# Minibinder mutations at a Micrococcaceae cyclase interface

The target was a cyclase from Micrococcaceae.

Target sequence: MAFSLVLHRVADYDAWRTVYDSVAEAEKDAGVTDQSVHRMADDPDNVLVIHHFNTVAAAKAFFDNPDLKDAMQRAGVQGEPRIEFFE

Starting binder sequence: SRPATLEDLKRLAKIYKTAYSSVKDPEKRREVLRAFLNALKLMPDGKDPDEVIEAFKKFLREKGIKFKDN

A model of the two together, with the target as the first chain:
Amino acid sequence: MAFSLVLHRVADYDAWRTVYDSVAEAEKDAGVTDQSVHRMADDPDNVLVIHHFNTVAAAKAFFDNPDLKDAMQRAGVQGEPRIEFFE
Amino acid sequence: SRPATLEDLKRLAKIYKTAYSSVKDPEKRREVLRAFLNALKLMPDGKDPDEVIEAFKKFLREKGIKFKDN
């Protein structure tokens, strides 16, 4: 069992969430087994996304996919996200 | 042309989501995703959001891909 934490600022949460939700099935096709979204309490445009995977290797392959990177950019993620992998 | 609104984005996203779910073939699924990402790029560039959405629907129809727009 593995999961990733992605922390990033979004330009517009409602727009970001619309795109994020719309690609959920594509993410499941790419190996995401479960997910959750959390807004930072003191800075609600700073968003934590948790994705679950069967393995760390699957998690790393997911974040190396150029189409999924492009989806993040088009959703309005600002700057470089912080991405960490856990077992 | 008018600037895109959140409602335009939700409409485009629903068309994409229903189209993606209607397709089993992995290659067609990738094509649908990539066309959606291109439409998302065009929408903030001052393109008419109605024209962007209609072009995406035309792409889906030409590929024989079912979708919902309501």

Both the structures and the changes in binding came from computer modelling and scoring, with nothing measured at the bench.

## Start of helix 1

The first binder mutant, Leu6Val/Ala13Leu, was predicted to bind far more weakly than the starting design, which remained the baseline. Binder Leu6 had rested against target Asp14 and Ala15, while binder Ala13 had only grazed target Thr18 and Ser22. The mutant could not be placed reliably on the target. Valine may have been too short at position 6, or leucine too bulky at position 13, but the pairing left this open.

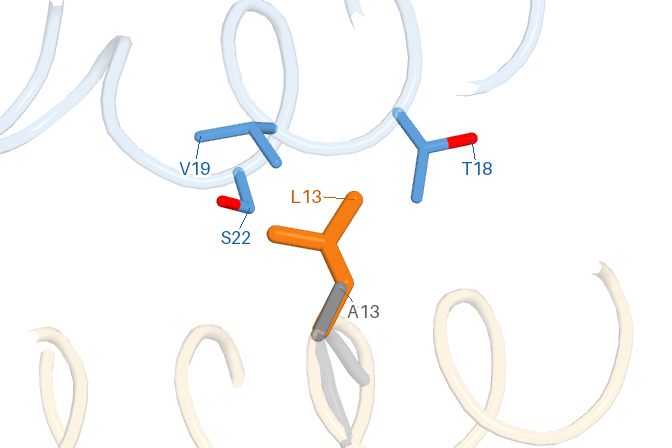
Ala13Leu overlaid on the baseline pose, with the old side chain in gray, the new one in orange, and target Thr18, Val19 and Ser22 in blue. Dashes in these pictures mark polar contacts in a single prediction; the discussion ignores those that don't recur across predictions.

Leu6Lys alone had a strongly negative predicted effect. A lysine might have been expected to pair with target Asp14, yet replacing the leucine that lay against that residue and target Ala15 left no dependable model of the complex. This suggested that an uncharged surface suited the position better than a flexible, positively charged side chain.

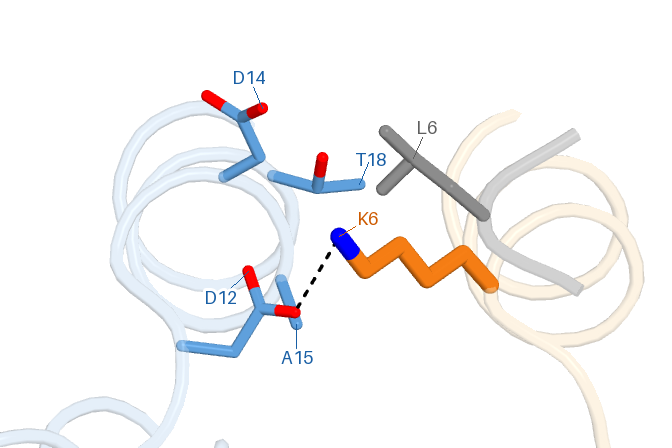
Leu6Lys beside target Asp12, Asp14, Ala15 and Thr18.

## Target Arg74 and the face of binder helix 1

With Leu37Lys/Lys41Tyr, the modelled interface deteriorated sharply. On binder helix 2, Leu37 had covered target Asp67, Asp70 and Ala71, and binder Lys41 had leaned on target Arg74, bringing two positive charges together. Tyrosine removed that repulsion, but the mutant had no well-defined binding position. The loss of the leucine's nonpolar surface, the new ring, or both could have been responsible.

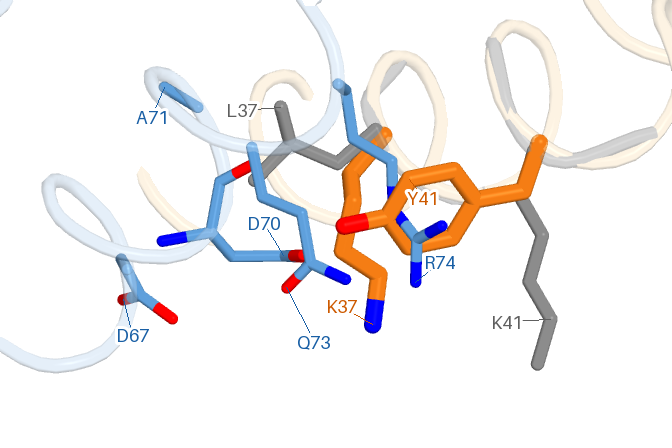
Leu37Lys/Lys41Tyr overlaid on the baseline pose, with target Asp67, Asp70, Ala71, Gln73 and Arg74.

Tyr20Lys/Lys41Glu was far inferior by the score. In binder helix 1, Tyr20 had lain across target Glu25 and Ala26 and hydrogen-bonded to target Asp29. Both new charges looked complementary to the nearby target surface, yet no reliable complex emerged. Losing the tyrosine ring may have outweighed any attraction between the glutamate and target Arg74, although neither mutation was tested alone.

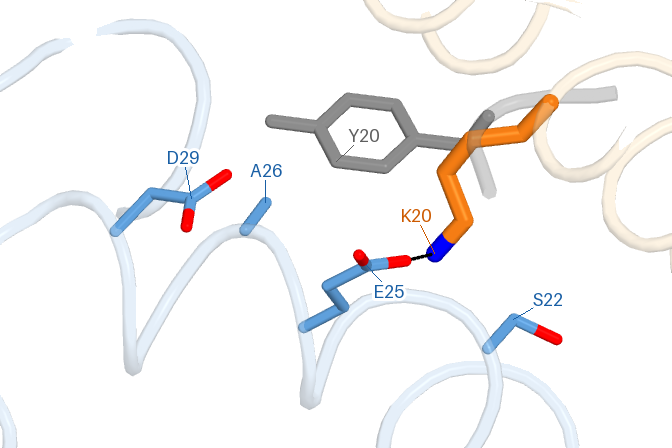
Tyr20Lys with target Ser22, Glu25, Ala26 and Asp29.

For Leu9Asp/Lys17Leu, predicted binding was much weaker. Binder Leu9 had nestled among target Ala15, Thr18 and Val19, whereas binder Lys17 had scarcely reached target Ser22. The mutant's placement was uncertain. The aspartate was the likelier cause, since a carboxylate pressed against a largely nonpolar patch gives up water without gaining a charged partner.

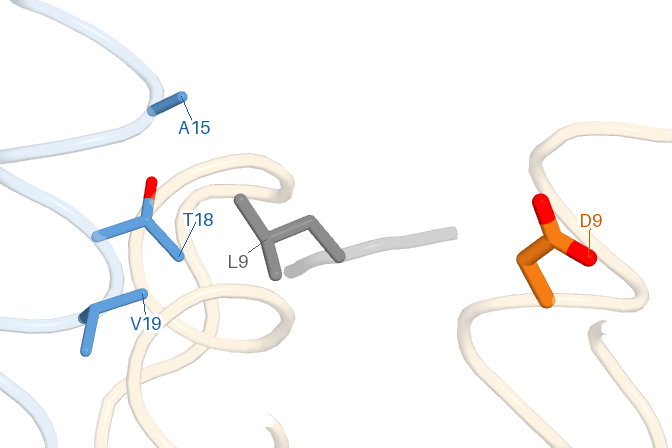
Leu9Asp overlaid on the baseline pose, with target Ala15, Thr18 and Val19.

Pro3Lys/Lys41Asp was predicted to strengthen binding greatly and became the baseline. Binder Asp41 stayed against target Arg74, as the lysine had, but formed a salt bridge where like charges had faced each other. Binder position 3, in a loop, had no consistent contact with the target before or after. The charge reversal was therefore the more plausible source of the gain, though a contribution from Pro3Lys could not be excluded.

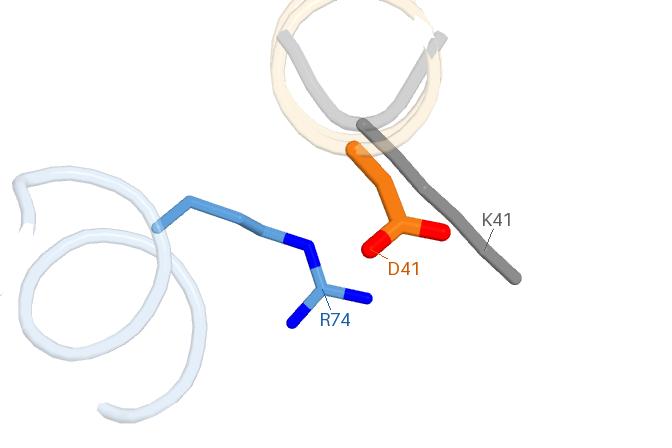
Lys41Asp next to target Arg74.

## Along helix 2

Arg29Pro made the modelled interface deteriorate severely. Binder Arg29 had formed salt bridges with target Glu25 and Asp29, and the proline kept no lasting contact. A new contact between binder Leu33 and target Asp67 did not compensate. Besides removing the charge, proline may have disturbed the helix, because its backbone nitrogen cannot donate a hydrogen bond.

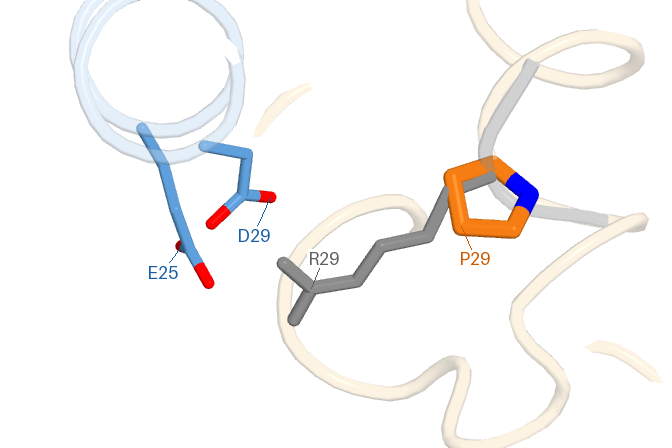
Arg29Pro with target Glu25 and Asp29.

The predicted effect of Asp41Tyr was strongly negative. Without the salt bridge from binder Asp41 to target Arg74, no convincing bound arrangement was found. Aromatic rings can stack against arginine, but this site appeared to suit a small acidic residue better. Lost charge and added bulk could both have mattered.

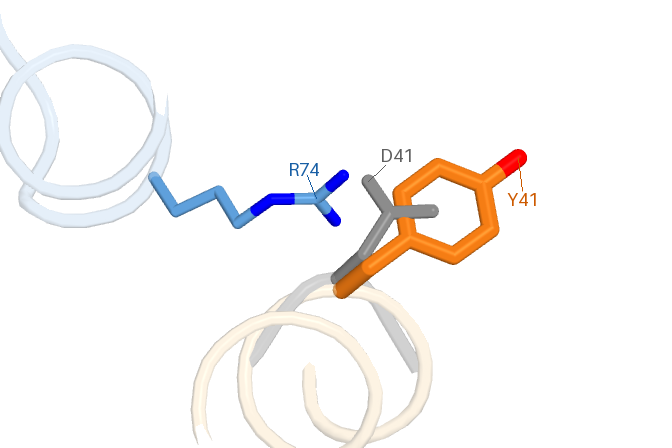
Asp41Tyr next to target Arg74.

Leu33Phe left predicted binding essentially unchanged and was not adopted. Binder Leu33 had only brushed target Val23, Ala26, Asp67 and Leu68, and the larger phenylalanine made firm contact with them. The contacts did not explain why this closer fit brought no gain.

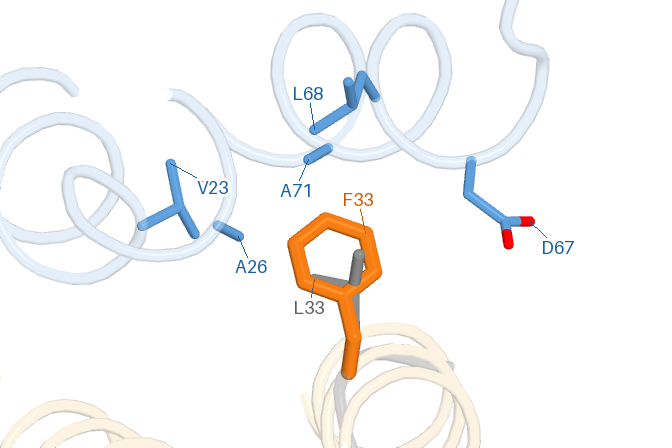
Leu33Phe among target Val23, Ala26, Asp67, Leu68 and Ala71.

## Around target Thr18, Ser22 and Val23

Tyr16Lys/Leu37Gln was predicted to weaken binding substantially. Binder Tyr16 had covered target Ser22 and Val23, whereas the lysine only hydrogen-bonded to that serine's backbone. In this baseline, binder Leu37 touched target Asp67, Asp70, Ala71 and Arg74, and its backbone hydrogen-bonded to the arginine. Glutamine stayed against target Asp70 and Ala71 and bonded to the backbone of target Asp67, but lost the arginine.

Nearby, binder Phe36 shifted from target Val23 to Val19, and binder Leu33 reached target Ala26. The new hydrogen bonds apparently could not replace the nonpolar contact given up by the two mutations together.

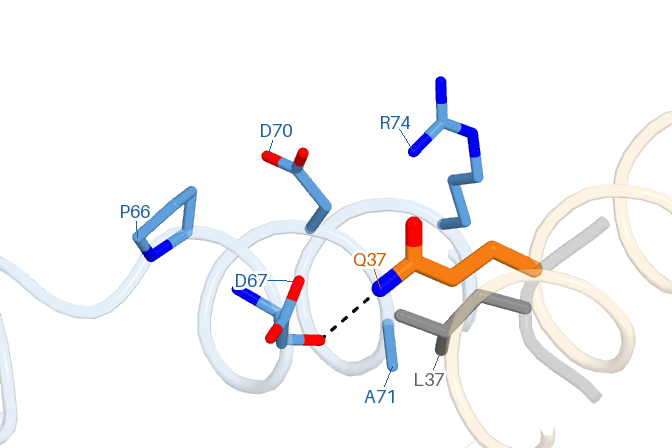
Leu37Gln with target Pro66, Asp67, Asp70, Ala71 and Arg74.

Lys10Thr/Tyr20Val was markedly inferior by the score. Threonine retained little of binder Lys10's contact with target Thr18, and valine kept none of binder Tyr20's hold on target Glu25, Ala26 and Asp29. Binder Leu9 also lost target Thr18, and binder Ser21 lost its hydrogen bond to target Glu25, although binder Lys17 and Leu33 picked up target Ser22 and Ala26, respectively. The short valine, lacking both ring and hydroxyl, was probably the main liability.

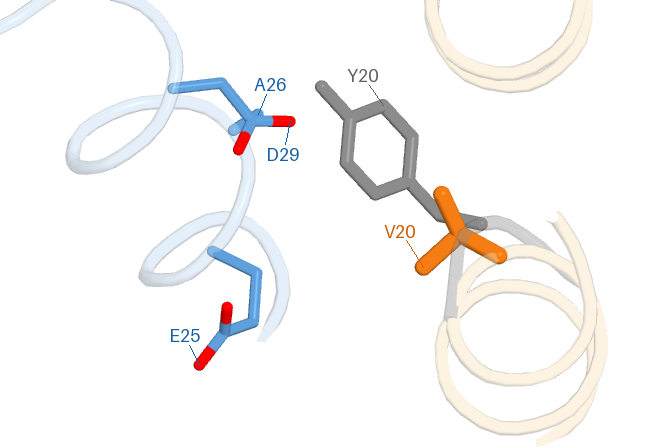
Tyr20Val with target Glu25, Ala26 and Asp29.

Leu6Tyr/Tyr16His had a roughly neutral predicted effect, so the baseline stood. Binder Tyr6 touched target Asp12 and Ala15, where leucine had touched target Asp14 and Ala15. At binder position 16, histidine replaced the ring contact on target Ser22 and Val23 with a hydrogen bond to the serine's backbone. Binder Leu9 left its patch altogether, while binder Lys10 gained contact with target Asp14 and Ala15, including a salt bridge to the aspartate. These gains and losses seemed to cancel.

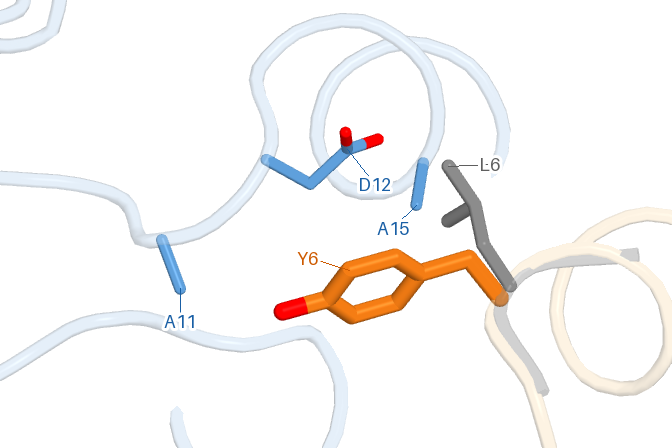
Leu6Tyr with target Ala11, Asp12 and Ala15, the baseline binder overlaid on the mutant's pose.

With Tyr16Phe/Phe36Tyr, the modelled interface improved, and both mutations entered the baseline. Binder Phe16 still covered target Ser22 and Val23, so those contacts did not require a hydroxyl. Binder Tyr36 kept its contact with target Val23 and now also touched and hydrogen-bonded to target Ser22, against which binder Lys17 settled too. In effect, a hydroxyl had moved to the ring where it found a partner. That offered a plausible explanation, although the two mutations were not separated.

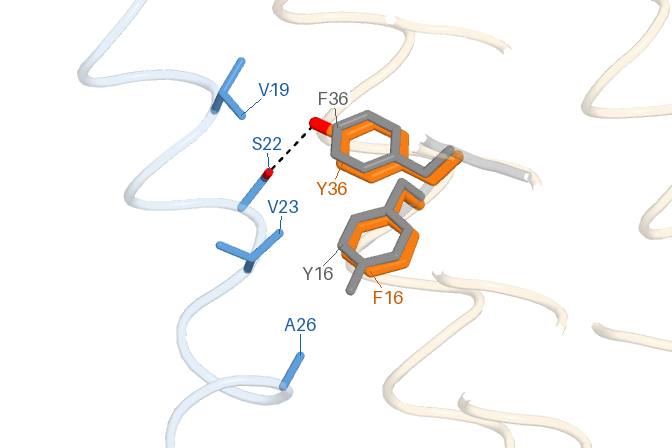
Tyr16Phe/Phe36Tyr with target Val19, Ser22, Val23 and Ala26.

Ala13Gln gave much weaker predicted binding. Binder Ala13 had sat just within reach of target Thr18 and Ser22. Glutamine pressed against the serine, but binder Leu9, one helical turn away, lost contact with target Thr18 and Val19. The longer side chain may have propped the helix away from the target, which would mean that alanine was useful for its small size.

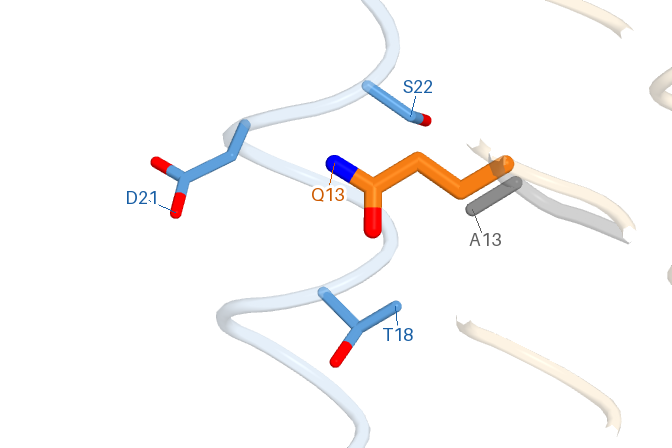
Ala13Gln beside target Thr18, Asp21 and Ser22.

## Acidic patches and the surface between the target helices

For Tyr20Ser/Arg34Glu, the predicted effect was heavily negative. Serine retained none of the tyrosine's contacts with target Glu25, Ala26 and Asp29. Glutamate turned binder Arg34's salt bridge with target Asp67 into a meeting of negative charges. Binder Ser21 and Arg29 also lost their bonds to target Glu25, and binder Phe16 lost target Val23. Either mutation could have done the damage, since each removed a partner for the target's acidic residues.

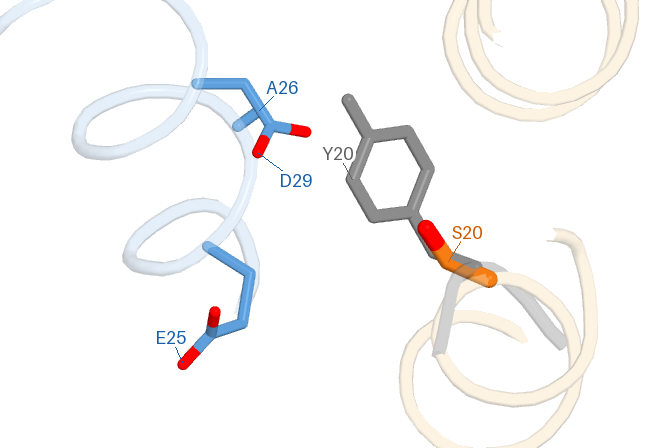
Tyr20Ser with target Glu25, Ala26 and Asp29.

Leu33Phe, tried again with binder Phe16 and Tyr36 in place, was superior by the score and joined the baseline. Leucine had rested only on target Ala26, while the ring spanned target Val23, Ala26, Asp67, Leu68 and Ala71. Binder Arg30 and Arg34 gained salt bridges to target Asp67 and Asp70, respectively, and binder Leu37 gained contact with the latter. Meanwhile, binder Tyr36 lost target Val23, and binder Asp41 lost its salt bridge to target Arg74. Given the earlier neutral result, the benefit seemed to depend on the surrounding aromatic residues.

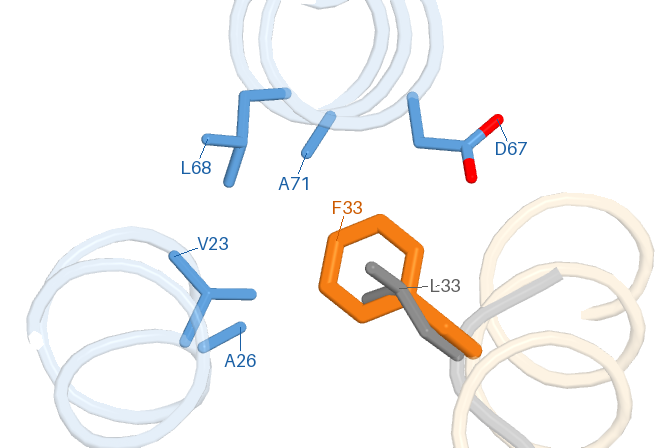
Leu33Phe surrounded by target Val23, Ala26, Asp67, Leu68 and Ala71.

Ala13Leu/Asp41Ile was predicted to weaken binding drastically and was not kept. Binder Ala13 had lightly touched target Thr18 and Ser22, and binder Asp41 had still rested against target Arg74. No trustworthy placement was obtained for the mutant. Crowding at position 13 would fit the other substitutions there, but putting a branched, nonpolar residue beside the arginine could also have been costly.

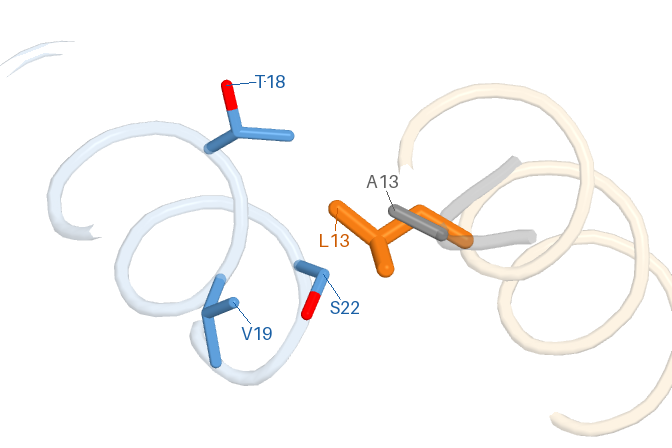
Ala13Leu with target Thr18, Val19 and Ser22.

## The interface as a whole

The best design overall carried Pro3Lys/Tyr16Phe/Leu33Phe/Phe36Tyr/Lys41Asp. Its predicted binding was far stronger than that of the starting design, and its interface was modelled with confidence.

Final binder sequence: SRKATLEDLKRLAKIFKTAYSSVKDPEKRREVFRAYLNALDLMPDGKDPDEVIEAFKKFLREKGIKFKDN

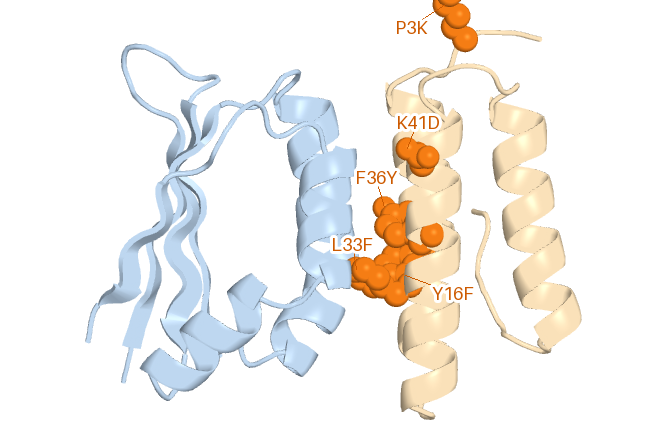
The final complex, with the target in pale blue, the binder in pale orange, and side chains that differ from the start as orange spheres.

The predictions favored a largely nonpolar core on two binder helices. Helix 1 placed Leu9 on target Ala15, Thr18 and Val19, and binder Phe16 on target Ser22 and Val23. Helix 2 supplied Phe33 between the target helices, Tyr36 for a hydrogen bond to target Ser22, and its own Leu37 and Leu40 beside target Arg74. Binder position 6 appeared to suit a large, uncharged side chain, and position 13 a small one.

Around that core, the models favored polar and charged partners matched to the target. Binder Tyr20, Ser21 and Arg29 met the acidic patch of target Glu25 and Asp29, binder Arg30 and Arg34 met that of target Asp67 and Asp70, and binder Asp41 sat beside target Arg74, even though its salt bridge did not persist.

Among binder mutations, the predictions argued most directly against lysine at 6, glutamine at 13, proline at 29 and tyrosine at 41. With less certainty, because the evidence came from double mutants, they also disfavored replacing Tyr20, putting polar or charged residues at 9 or 37, and placing an acid at 34.